# Mutational analysis of a nanobody designed against D,D-heptose 1,7-bisphosphate phosphatase

The target is D,D-heptose 1,7-bisphosphate phosphatase from Rhizobiaceae, modelled with this sequence: MNLHRVTSSKFETPQKVIFLDRDGTIIVDKNYLSRPEDVELEIGCVEGLTKFSKAGYLLIGVTNQSGVGRGFFGLADVDQCNNRVESLLSPHGIYVSAWYICPHRPEEDCNCRKPRSGLVEQAEAIVSIDYSRSFVIGDKDADVMLGRNCGMESILVLSGAGRLHLEWAREHGYMTAATLDDAADLILSSPGI

The starting binder is a nanobody (VHH): QVKLEESGGGLVQAGGSLRLSCAASGRTSGVFLMGWFRQTPGKERELVAAIFLRVGLTHYADSVKGRFTISRDNAKSTVYLQMNSLKPEDTAVYYCAAVDSYSPGFYWGPGTQVTVSS

A model of the two together, with the target as the first chain:
């Protein structure tokens, strides 16, 4: 495999980014989802992502897909499901600009499985990120910790697995929101945003 | 795995135009960014233009702004570089590049020569 890192310019202006988990955040968590026809948008997803898009945020998906490393499905299945997500969002004028995916089992000890920073590092190789105005939003403690590990604020959404992490988030003072729509309201209500 | 194939290079007089094409094949559904780099002998590859395939966001090197336009045809998994008002300084090997969701770095095409004569 002959992959080269680029030493030339990336997008010069730092971007405000929302890093989004997929399962339980953008779409209903279906446990090892592998078929595009099973993709279903979460409540509040369209409303929240519309607000972020109108406010000039770049939307980037970051997802752990251990089903690939476990042999339950292949990379083509992940691509097809993500394309279905895009087809459900595009009629609303919403586009996820990039998907970064960890295909590994937890036991493989890779650098890209959230909360490790590898997926955000891959995004930064392409786009300059304004970390102080960027967020990680997801339904698991791994999503909240990804933001902390990369110097970004995080919001735990209570869809998907989020309620399992709610007490933990409150004990540590991490931000929570019932849905992506509520998360957008929290982020966008700040005067300096 | 993604394979890239460029076409449209050649010899052109200064002030003329060329259109480069890059067709992607293989597992293209995971590709979200494509673009063009160029290289002259003894120098590093430099970014010319790039496009995020879904959102259509583009980026251009300062040296080509207003003269070059990147576009895409997602149904054909193809991107184009329209090069107008060509200058001798644009002479280079032009490489198509792509980024997918799984691997750090770029996939590269074999390159196509563009030669602009004065």
């Amino acid at each position: 495999m002959n992959l080269h890192r680029v030493t030339s310019s990336k997008f010069e202006t730092p971007q405000k980014v929302i890093f989004l988990d997929r399962d339980g955040t953008i779409i209903v968590d279906k446990n090892y989802l592998s078929r595009p026809e099973d993709v279903e948008l979460e409540i509040g997803c369209v409303e929240g992502l519309t607000k972020f898009s109108k406010a000039g945020y770049l939307l980037i998906g970051v997802t752990n897909q251990s089903g690939v490393g476990r042999g339950f499905f292949g990379l083509a299945d992940v691509d097809q499901c993500n394309n279905r997500v895009e087809s459900l969002l595009s009629p609303h004028g919403i586009y996820v600009s990039a998907w970064y995916i960890c295909p590994h089992r937890p036991e493989e000890d890779c650098n890209c499985r959230k909360p490790r920073s590898g997926l955000v590092e891959q995004a930064e190789a392409i786009v300059s990120i304004d970390y102080s105005r960027s967020f990680v939003i997801g339904d698991k403690d791994a999503d909240v910790m990804l933001g902390r590990n990369c110097g970004m604020e995080s919001i735990l959404v209570l869809s998907g697995a989020g309620r399992l992490h709610l007490e933990w988030a409150r004990e540590h003072g991490y931000m929570t929101a019932a849905t992506l729509d509520d998360a957008a309201d929290l982020i966008l209500s700040s005067p300096g945003i | 795995q993604v394979k890239l194939e460029e076409s449209g290079g050649g010899l052109v007089q200064a002030g003329g135009s060329l259109r480069l094409s890059c067709a992607a094949s293989g597992r293209t559904s995971g590709v979200f960014l494509m673009g063009w780099f160029r290289q002259t002998p003894g120098k590093e590859r430099e970014l010319v233009a790039a496009i995020f395939l879904r959102v259509g966001l583009t980026h251009y090197a300062d040296s080509v702004k207003g003269r070059f336009t990147i576009s895409r045809d997602n149904a054909k998994s193809t991107v184009y570089l329209q090069m107008n008002s060509l200058k001798p300084e644009d002479t280079a090997v032009y490489y198509c590049a792509a980024v997918d969701s799984y691997s750090p770095g770029f996939y590269w095409g074999p390159g196509t020569q563009v030669t602009v004569s004065s």

The target site centres on a strand running from Ala98 to Ile101. Around it lie helical residues, including Leu75, Asp79, Glu86, Gln122, Ala125 and Ile126, and an N-terminal loop bearing Val6, Lys10 and Phe11. All three complementarity-determining regions (CDRs) of the nanobody touch this surface, as does part of its framework. Numbering is sequential along each chain and follows no antibody scheme.

All structures are computed, and every statement about binding is a prediction drawn from the modelled interface rather than a measurement. Each mutant is compared with the parent, the best design up to that point.

## 1. G30R

In CDR1 of the binder, Gly30 forms a backbone hydrogen bond to target Asp79. With arginine in its place, predicted affinity decreases sharply, and the starting design remains the parent. The mutant has no reliable pose, so its contacts are unknown. Although a positive charge beside an aspartate looks attractive, the loop may lack room for it or need the backbone freedom of glycine.

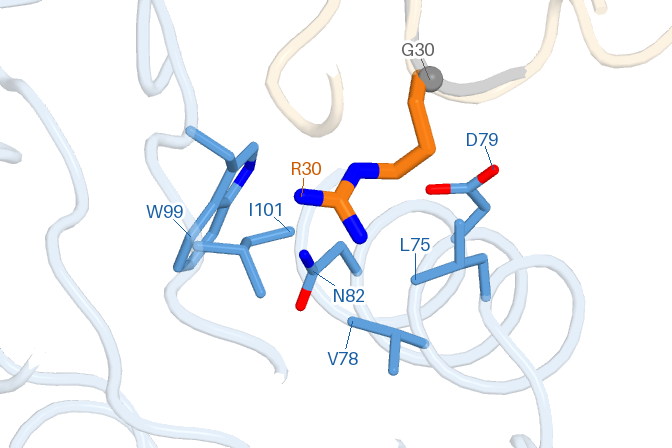
G30R laid onto the parent's pose near target Val78, Asp79 and Trp99, with the old residue in gray, the new one in orange and the target in blue. In every panel, a dashed line is a polar contact in that particular model; the description keeps to bonds found in a majority of the models.

## 2. G30R+F32W+V99I

The same arginine is now combined with mutations at binder Phe32, which rests against target Ala98 and Tyr100, and binder Val99, which grazes target Ile126. Predicted affinity again decreases greatly, and the binder cannot be placed with confidence. G30R alone could account for the loss, so the other mutations are shown only to provide no rescue.

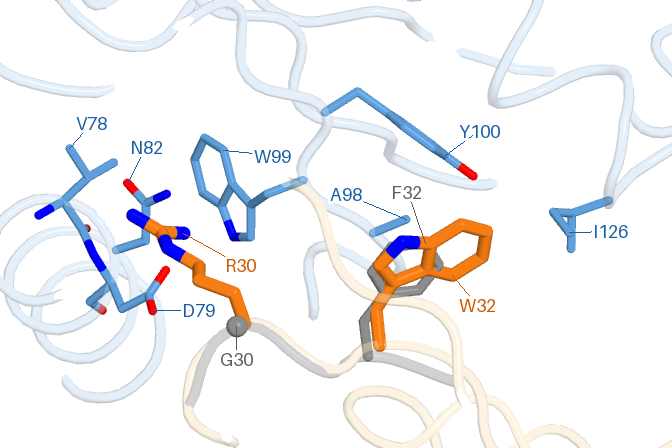
F32W and G30R laid onto the parent's pose beside target Asp79, Ala98, Tyr100 and Ile126.

## 3. F52L

Leucine replaces Phe52 of CDR2, whose ring contacts target Phe11, Ser97, Ile126 and Val127. The result is a decrease in predicted affinity, with no dependable model of the complex. A smaller, aliphatic side chain probably covers this mostly hydrophobic patch less well.

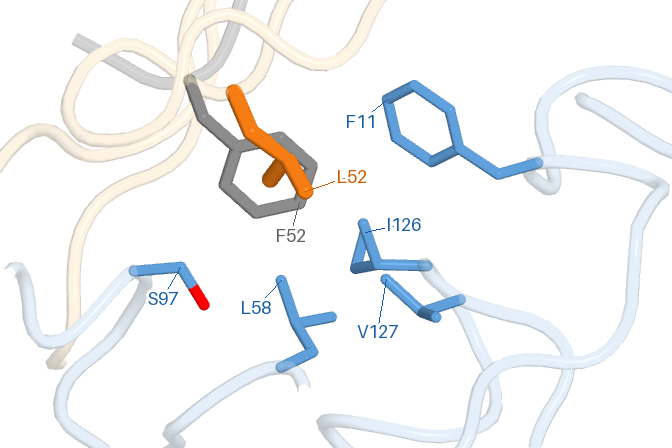
F52L among target Phe11, Ser97, Ile126 and Val127.

## 4. R27I+G30K+R54H

Binder Arg27 lies against target Leu75 and forms a salt bridge with Asp79, the residue to which binder Gly30 also bonds. In CDR2, Arg54 touches target Glu86. When all three are mutated, predicted affinity decreases steeply and the parent is retained. No trustworthy pose emerges. Losing the salt bridge and crowding position 30 are both plausible causes, but their effects cannot be separated from that of R54H.

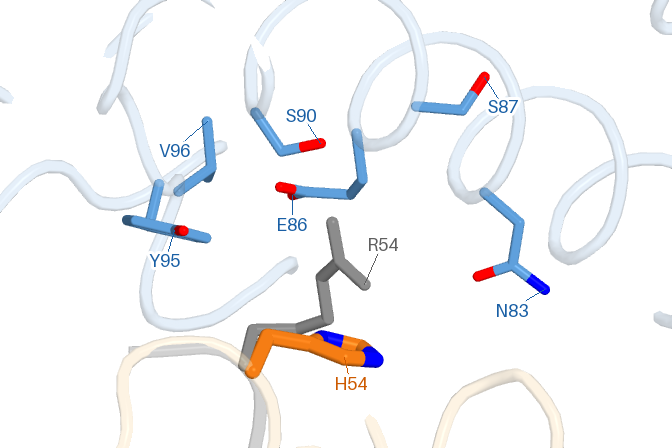
R54H laid onto the parent's pose near target Glu86, Tyr95 and Val96.

## 5. L33F

Leu33 of CDR1, which contacts target Ile126, becomes phenylalanine. Predicted affinity increases greatly, and this mutant becomes the parent.

The ring keeps the contact with Ile126 and also reaches target Phe11, spanning hydrophobic residues from a helix and the N-terminal loop. Elsewhere, binder Phe32 and Val99 settle against target Ile126, and binder Pro104 meets target Gln122. The larger side chain seems to fill space that leucine leaves open, letting the neighbouring residues fit more closely.

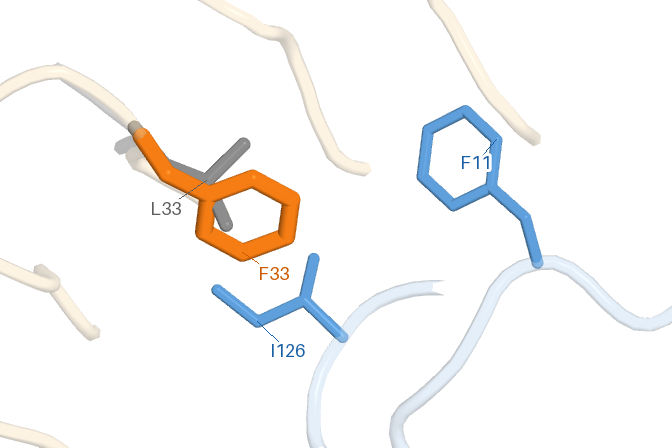
L33F with target Phe11 and Ile126.

## 6. F32H+F52W+R54L

In the new parent, binder Phe32 touches target Ala98, Tyr100 and Ile126. Binder Phe52 covers the patch around target Phe11 and Ile126, while binder Arg54 lies on target Glu86. Mutating them together increases predicted affinity, and all three mutations are carried forward.

His32 retains the contacts with target Ala98 and Tyr100, Trp52 retains Phe11 and Ile126, and Leu54 touches Ser97 as well as Glu86. Nearby packing also rearranges: target Phe11 gains binder Leu47 and loses Leu57, and target Ile126 gains binder Phe106. Since contacts are both made and lost, they do not clearly explain the improvement, and no single mutation can be credited.

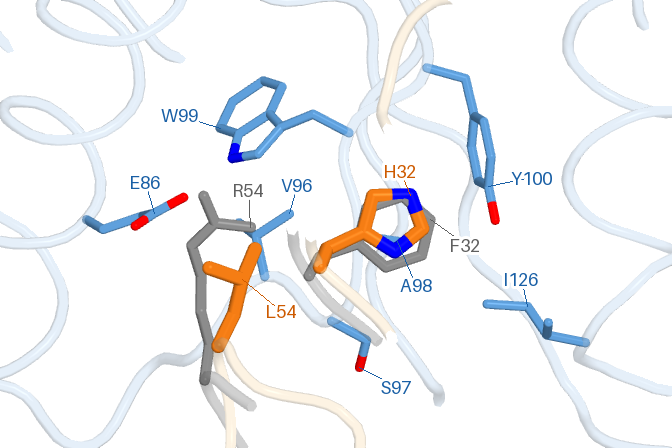
R54L and F32H near target Glu86, Ser97, Ala98 and Tyr100.

## 7. F106Y

This mutation adds a hydroxyl to Phe106 of CDR3, which sits against target Val6, Ala125 and Ile126. Predicted affinity increases, so Tyr106 joins the parent.

The tyrosine contacts target Val6, Lys10 and Ala125 and forms a hydrogen bond to the Ala125 backbone. In addition, binder His32 now bonds to target Tyr100 and touches Ile126, while binder Trp52 bonds to the Ile126 backbone. Tyrosine likely suits this position because it preserves aromatic packing while offering a polar partner to the target's main chain.

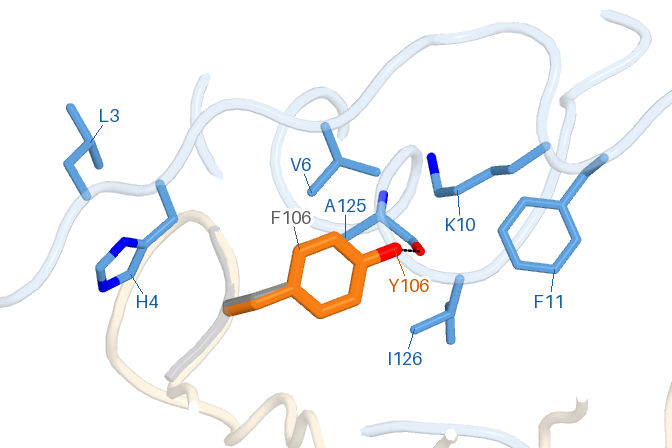
F106Y surrounded by target Val6, Lys10, Ala125 and Ile126.

## 8. P104H

Histidine takes the place of Pro104, a CDR3 residue resting on target Gln122. A large decrease in predicted affinity follows, and proline is kept. The pose is too uncertain to reveal new contacts. Proline may hold CDR3 in a suitable shape, or histidine may be too bulky here.

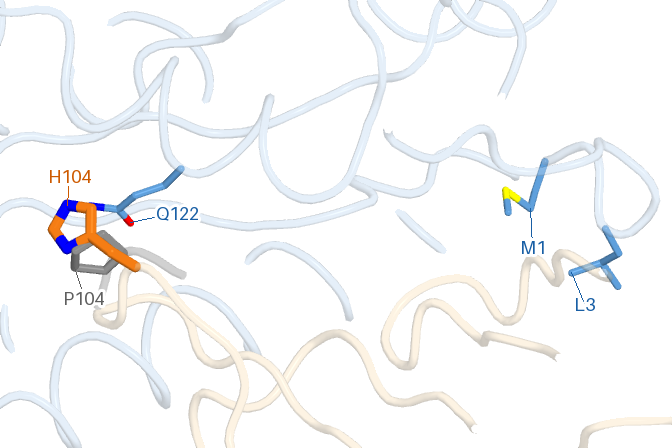
P104H near target Met1, Leu3 and Gln122.

## 9. Y106A

Binder Tyr106, which contacts target Val6, Lys10 and Ala125 and bonds to the Ala125 backbone, is cut back to alanine. Predicted affinity decreases sharply.

Alanine loses these interactions and only brushes target Leu3. The effects spread, as binder His32 loses its bond to target Tyr100 and its contact with Ile126, and binder Leu47 leaves target Phe11. This suggests that the tyrosine helps to seat other parts of the interface.

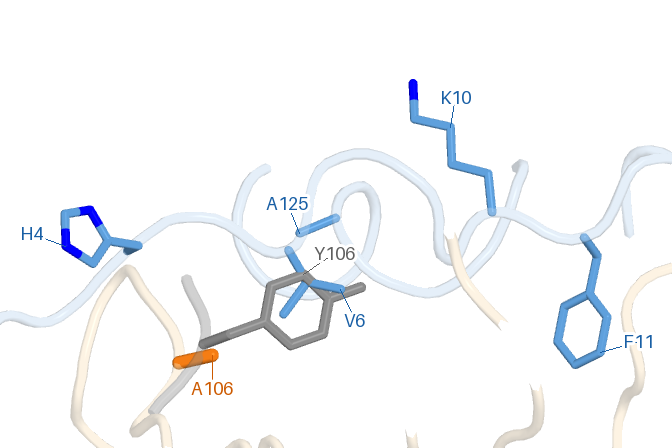
Y106A with target Val6, Lys10, Phe11 and Ala125.

## 10. S29H

Ser29 of CDR1 both touches and hydrogen-bonds to target Asp79. Exchanging it for histidine decreases predicted affinity. His29 still lies against the aspartate, but the hydrogen bond is gone. The short serine side chain probably places a donor where the larger ring cannot.

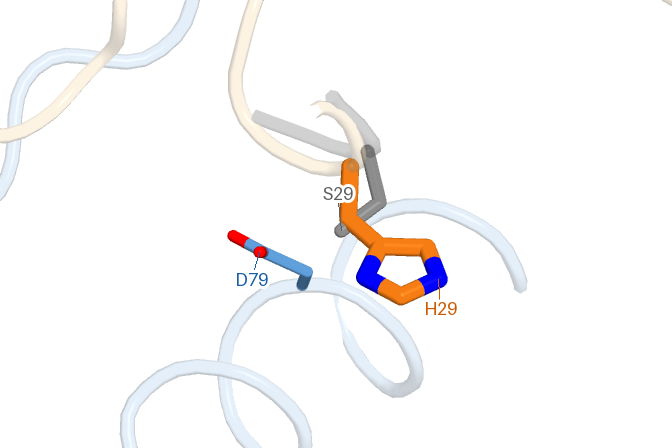
S29H beside target Asp79.

## 11. R27W

Binder Arg27, with its contact to target Leu75 and salt bridge to Asp79, is mutated to tryptophan. Predicted affinity decreases, leaving the parent unchanged. Trp27 keeps the Leu75 contact but cannot form the salt bridge. The pose also shifts, and binder Tyr106 loses touch with target Lys10. Hydrophobic bulk apparently does not make up for the charge pair, which may help to orient the nanobody.

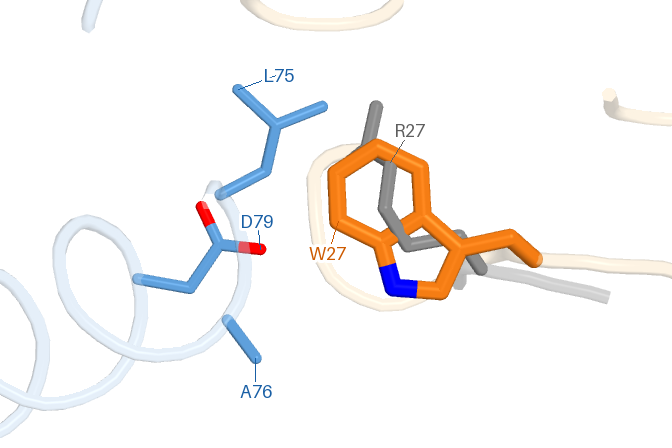
R27W near target Leu75, Ala76 and Asp79.

## 12. S101N

Asparagine replaces Ser101 of CDR3. The serine hydrogen-bonds to the backbone of target Trp99, and it lies against target Ile101, to which it is joined by a bond between the two main chains. Despite the modest chemical change, predicted affinity decreases greatly.

Asn101 keeps the main-chain bond and touches both target residues, but loses the bond to Trp99. Binder His32 and Trp52 also lose interactions with target Ile126, as does binder Tyr106 with target Lys10. So close to the strand, a longer side chain probably misplaces its donor and disturbs the surrounding fit.

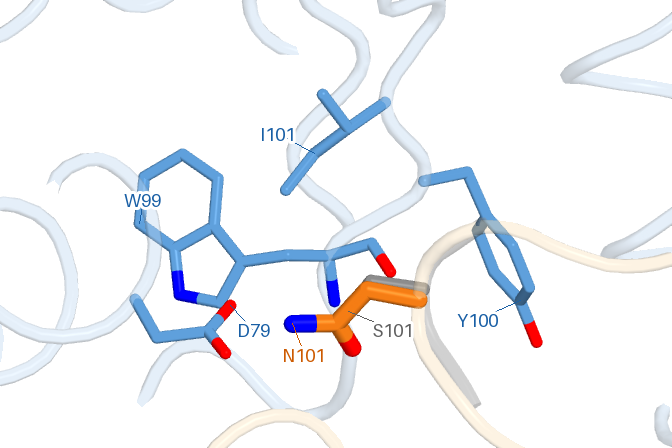
S101N alongside target Trp99, Tyr100 and Ile101.

## 13. S29D+L57P+Y106T

These mutations affect binder Ser29, bonded to target Asp79; binder Leu57, in marginal contact with target Leu58; and binder Tyr106, set among target Val6, Lys10 and Ala125. The decrease in predicted affinity is large, and no pose can be assigned reliably. Asp29 may repel the target aspartate, proline may distort CDR2, and threonine lacks the aromatic ring, but the share of each is unknown.

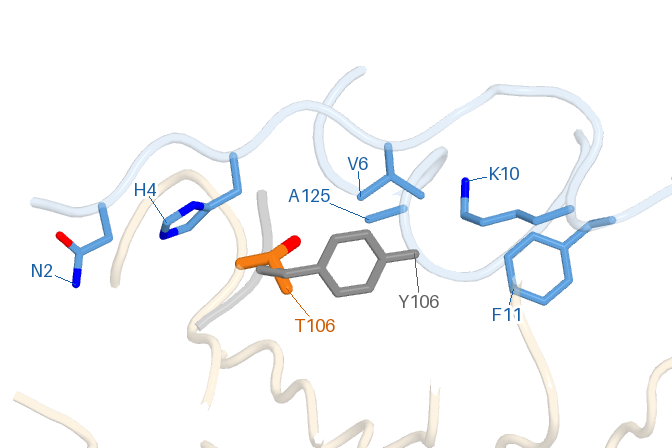
Y106T laid onto the parent's pose near target Val6, Lys10 and Ala125.

## 14. H32L

Binder His32 contacts target Ala98, Tyr100 and Ile126 and hydrogen-bonds to Tyr100. With leucine here, predicted affinity decreases steeply and the binding geometry is uncertain. The missing hydrogen bond may be only part of the reason, because phenylalanine also lacks it yet packs here in earlier parents. The site may prefer a flat ring to a branched side chain.

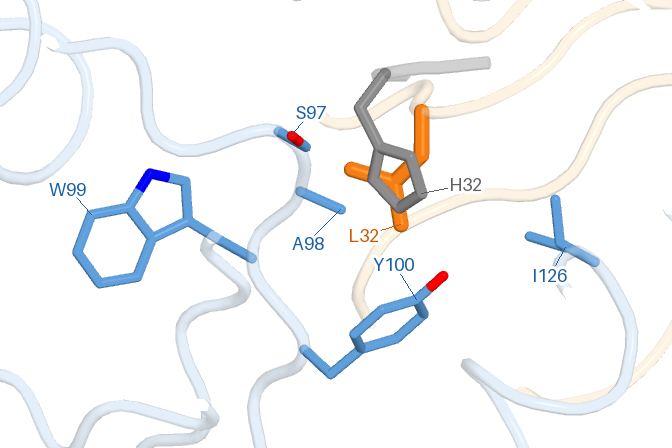
H32L with target Ala98, Tyr100 and Ile126.

## 15. G30T

Binder Gly30, which in this parent only skims target Asp79, becomes threonine. Predicted affinity decreases, and glycine stays.

Thr30 does gain contact with Asp79, but binder Ser29 no longer packs there. In CDR3, Tyr102 loses its bond to the backbone of target Leu75, and Pro104 leaves target Gln122. Together with the arginine and lysine mutants, this suggests that a side chain at position 30 displaces more useful interactions.

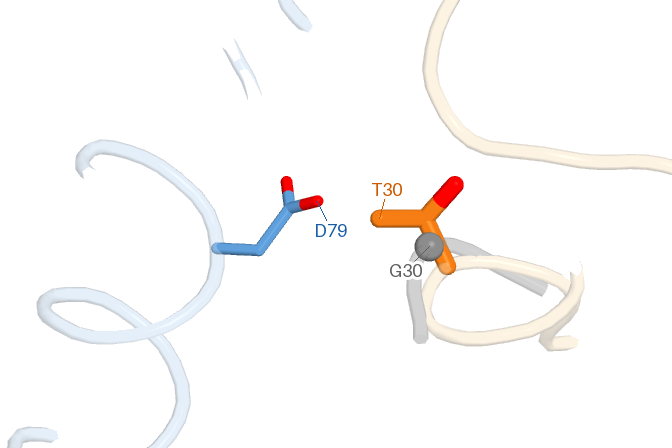
G30T next to target Asp79.

## 16. S29A+Y102F+Y106V

Each mutation removes a hydroxyl from the binder. Ser29 bonds to target Asp79, and Tyr106 to the backbone of target Ala125. Tyr102 lies against target Leu75, Asp79 and Ile101, bonding to Asp79 and the Leu75 backbone. Predicted affinity decreases sharply, and the complex has no well-defined pose. The loss of these hydrogen bonds and of the ring at position 106 is a likely cause, although the cost of Y102F alone is unresolved.

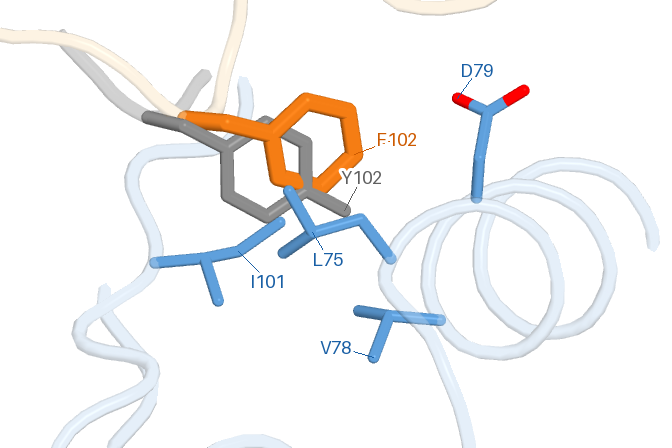
Y102F among target Leu75, Val78, Asp79 and Ile101.

## The resulting design and the target's preferences

The best design is mutant 7, which carries F32H+L33F+F52W+R54L+F106Y. It has a confidently modelled interface and a much higher predicted affinity than the starting nanobody.

Its sequence is: QVKLEESGGGLVQAGGSLRLSCAASGRTSGVHFMGWFRQTPGKERELVAAIWLLVGLTHYADSVKGRFTISRDNAKSTVYLQMNSLKPEDTAVYYCAAVDSYSPGYYWGPGTQVTVSS

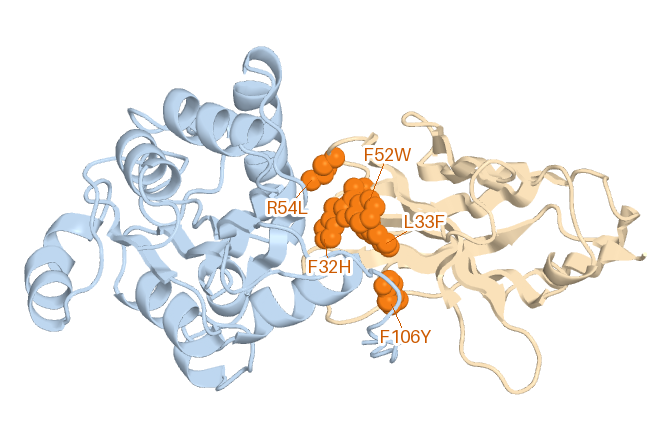
The final complex, with the target in pale blue, the binder in pale orange and side chains that differ from the start as orange spheres.

The predictions favor aromatic side chains over the hydrophobic surface formed by target Val6, Phe11, Ala125 and Ile126. The clearest evidence is for binder Phe33 and for Tyr106, which also bonds to the target backbone. Rings are favored at binder positions 32 and 52 too, although His32 and Trp52 improve on phenylalanine only as part of a set with Leu54.

Around target Asp79, the favored design offers a positive charge from Arg27 and hydrogen bonds from Ser29 and Tyr102, the last of which is not tested alone. Against the target strand, the predictions favor the small hydroxyl side chain of binder Ser101, and they favor keeping Gly30 and Pro104 in the binder's loops. They argue against adding bulk at these three positions, replacing interface rings with smaller aliphatic groups, or giving up a salt bridge or hydrogen bond to Asp79 for packing alone.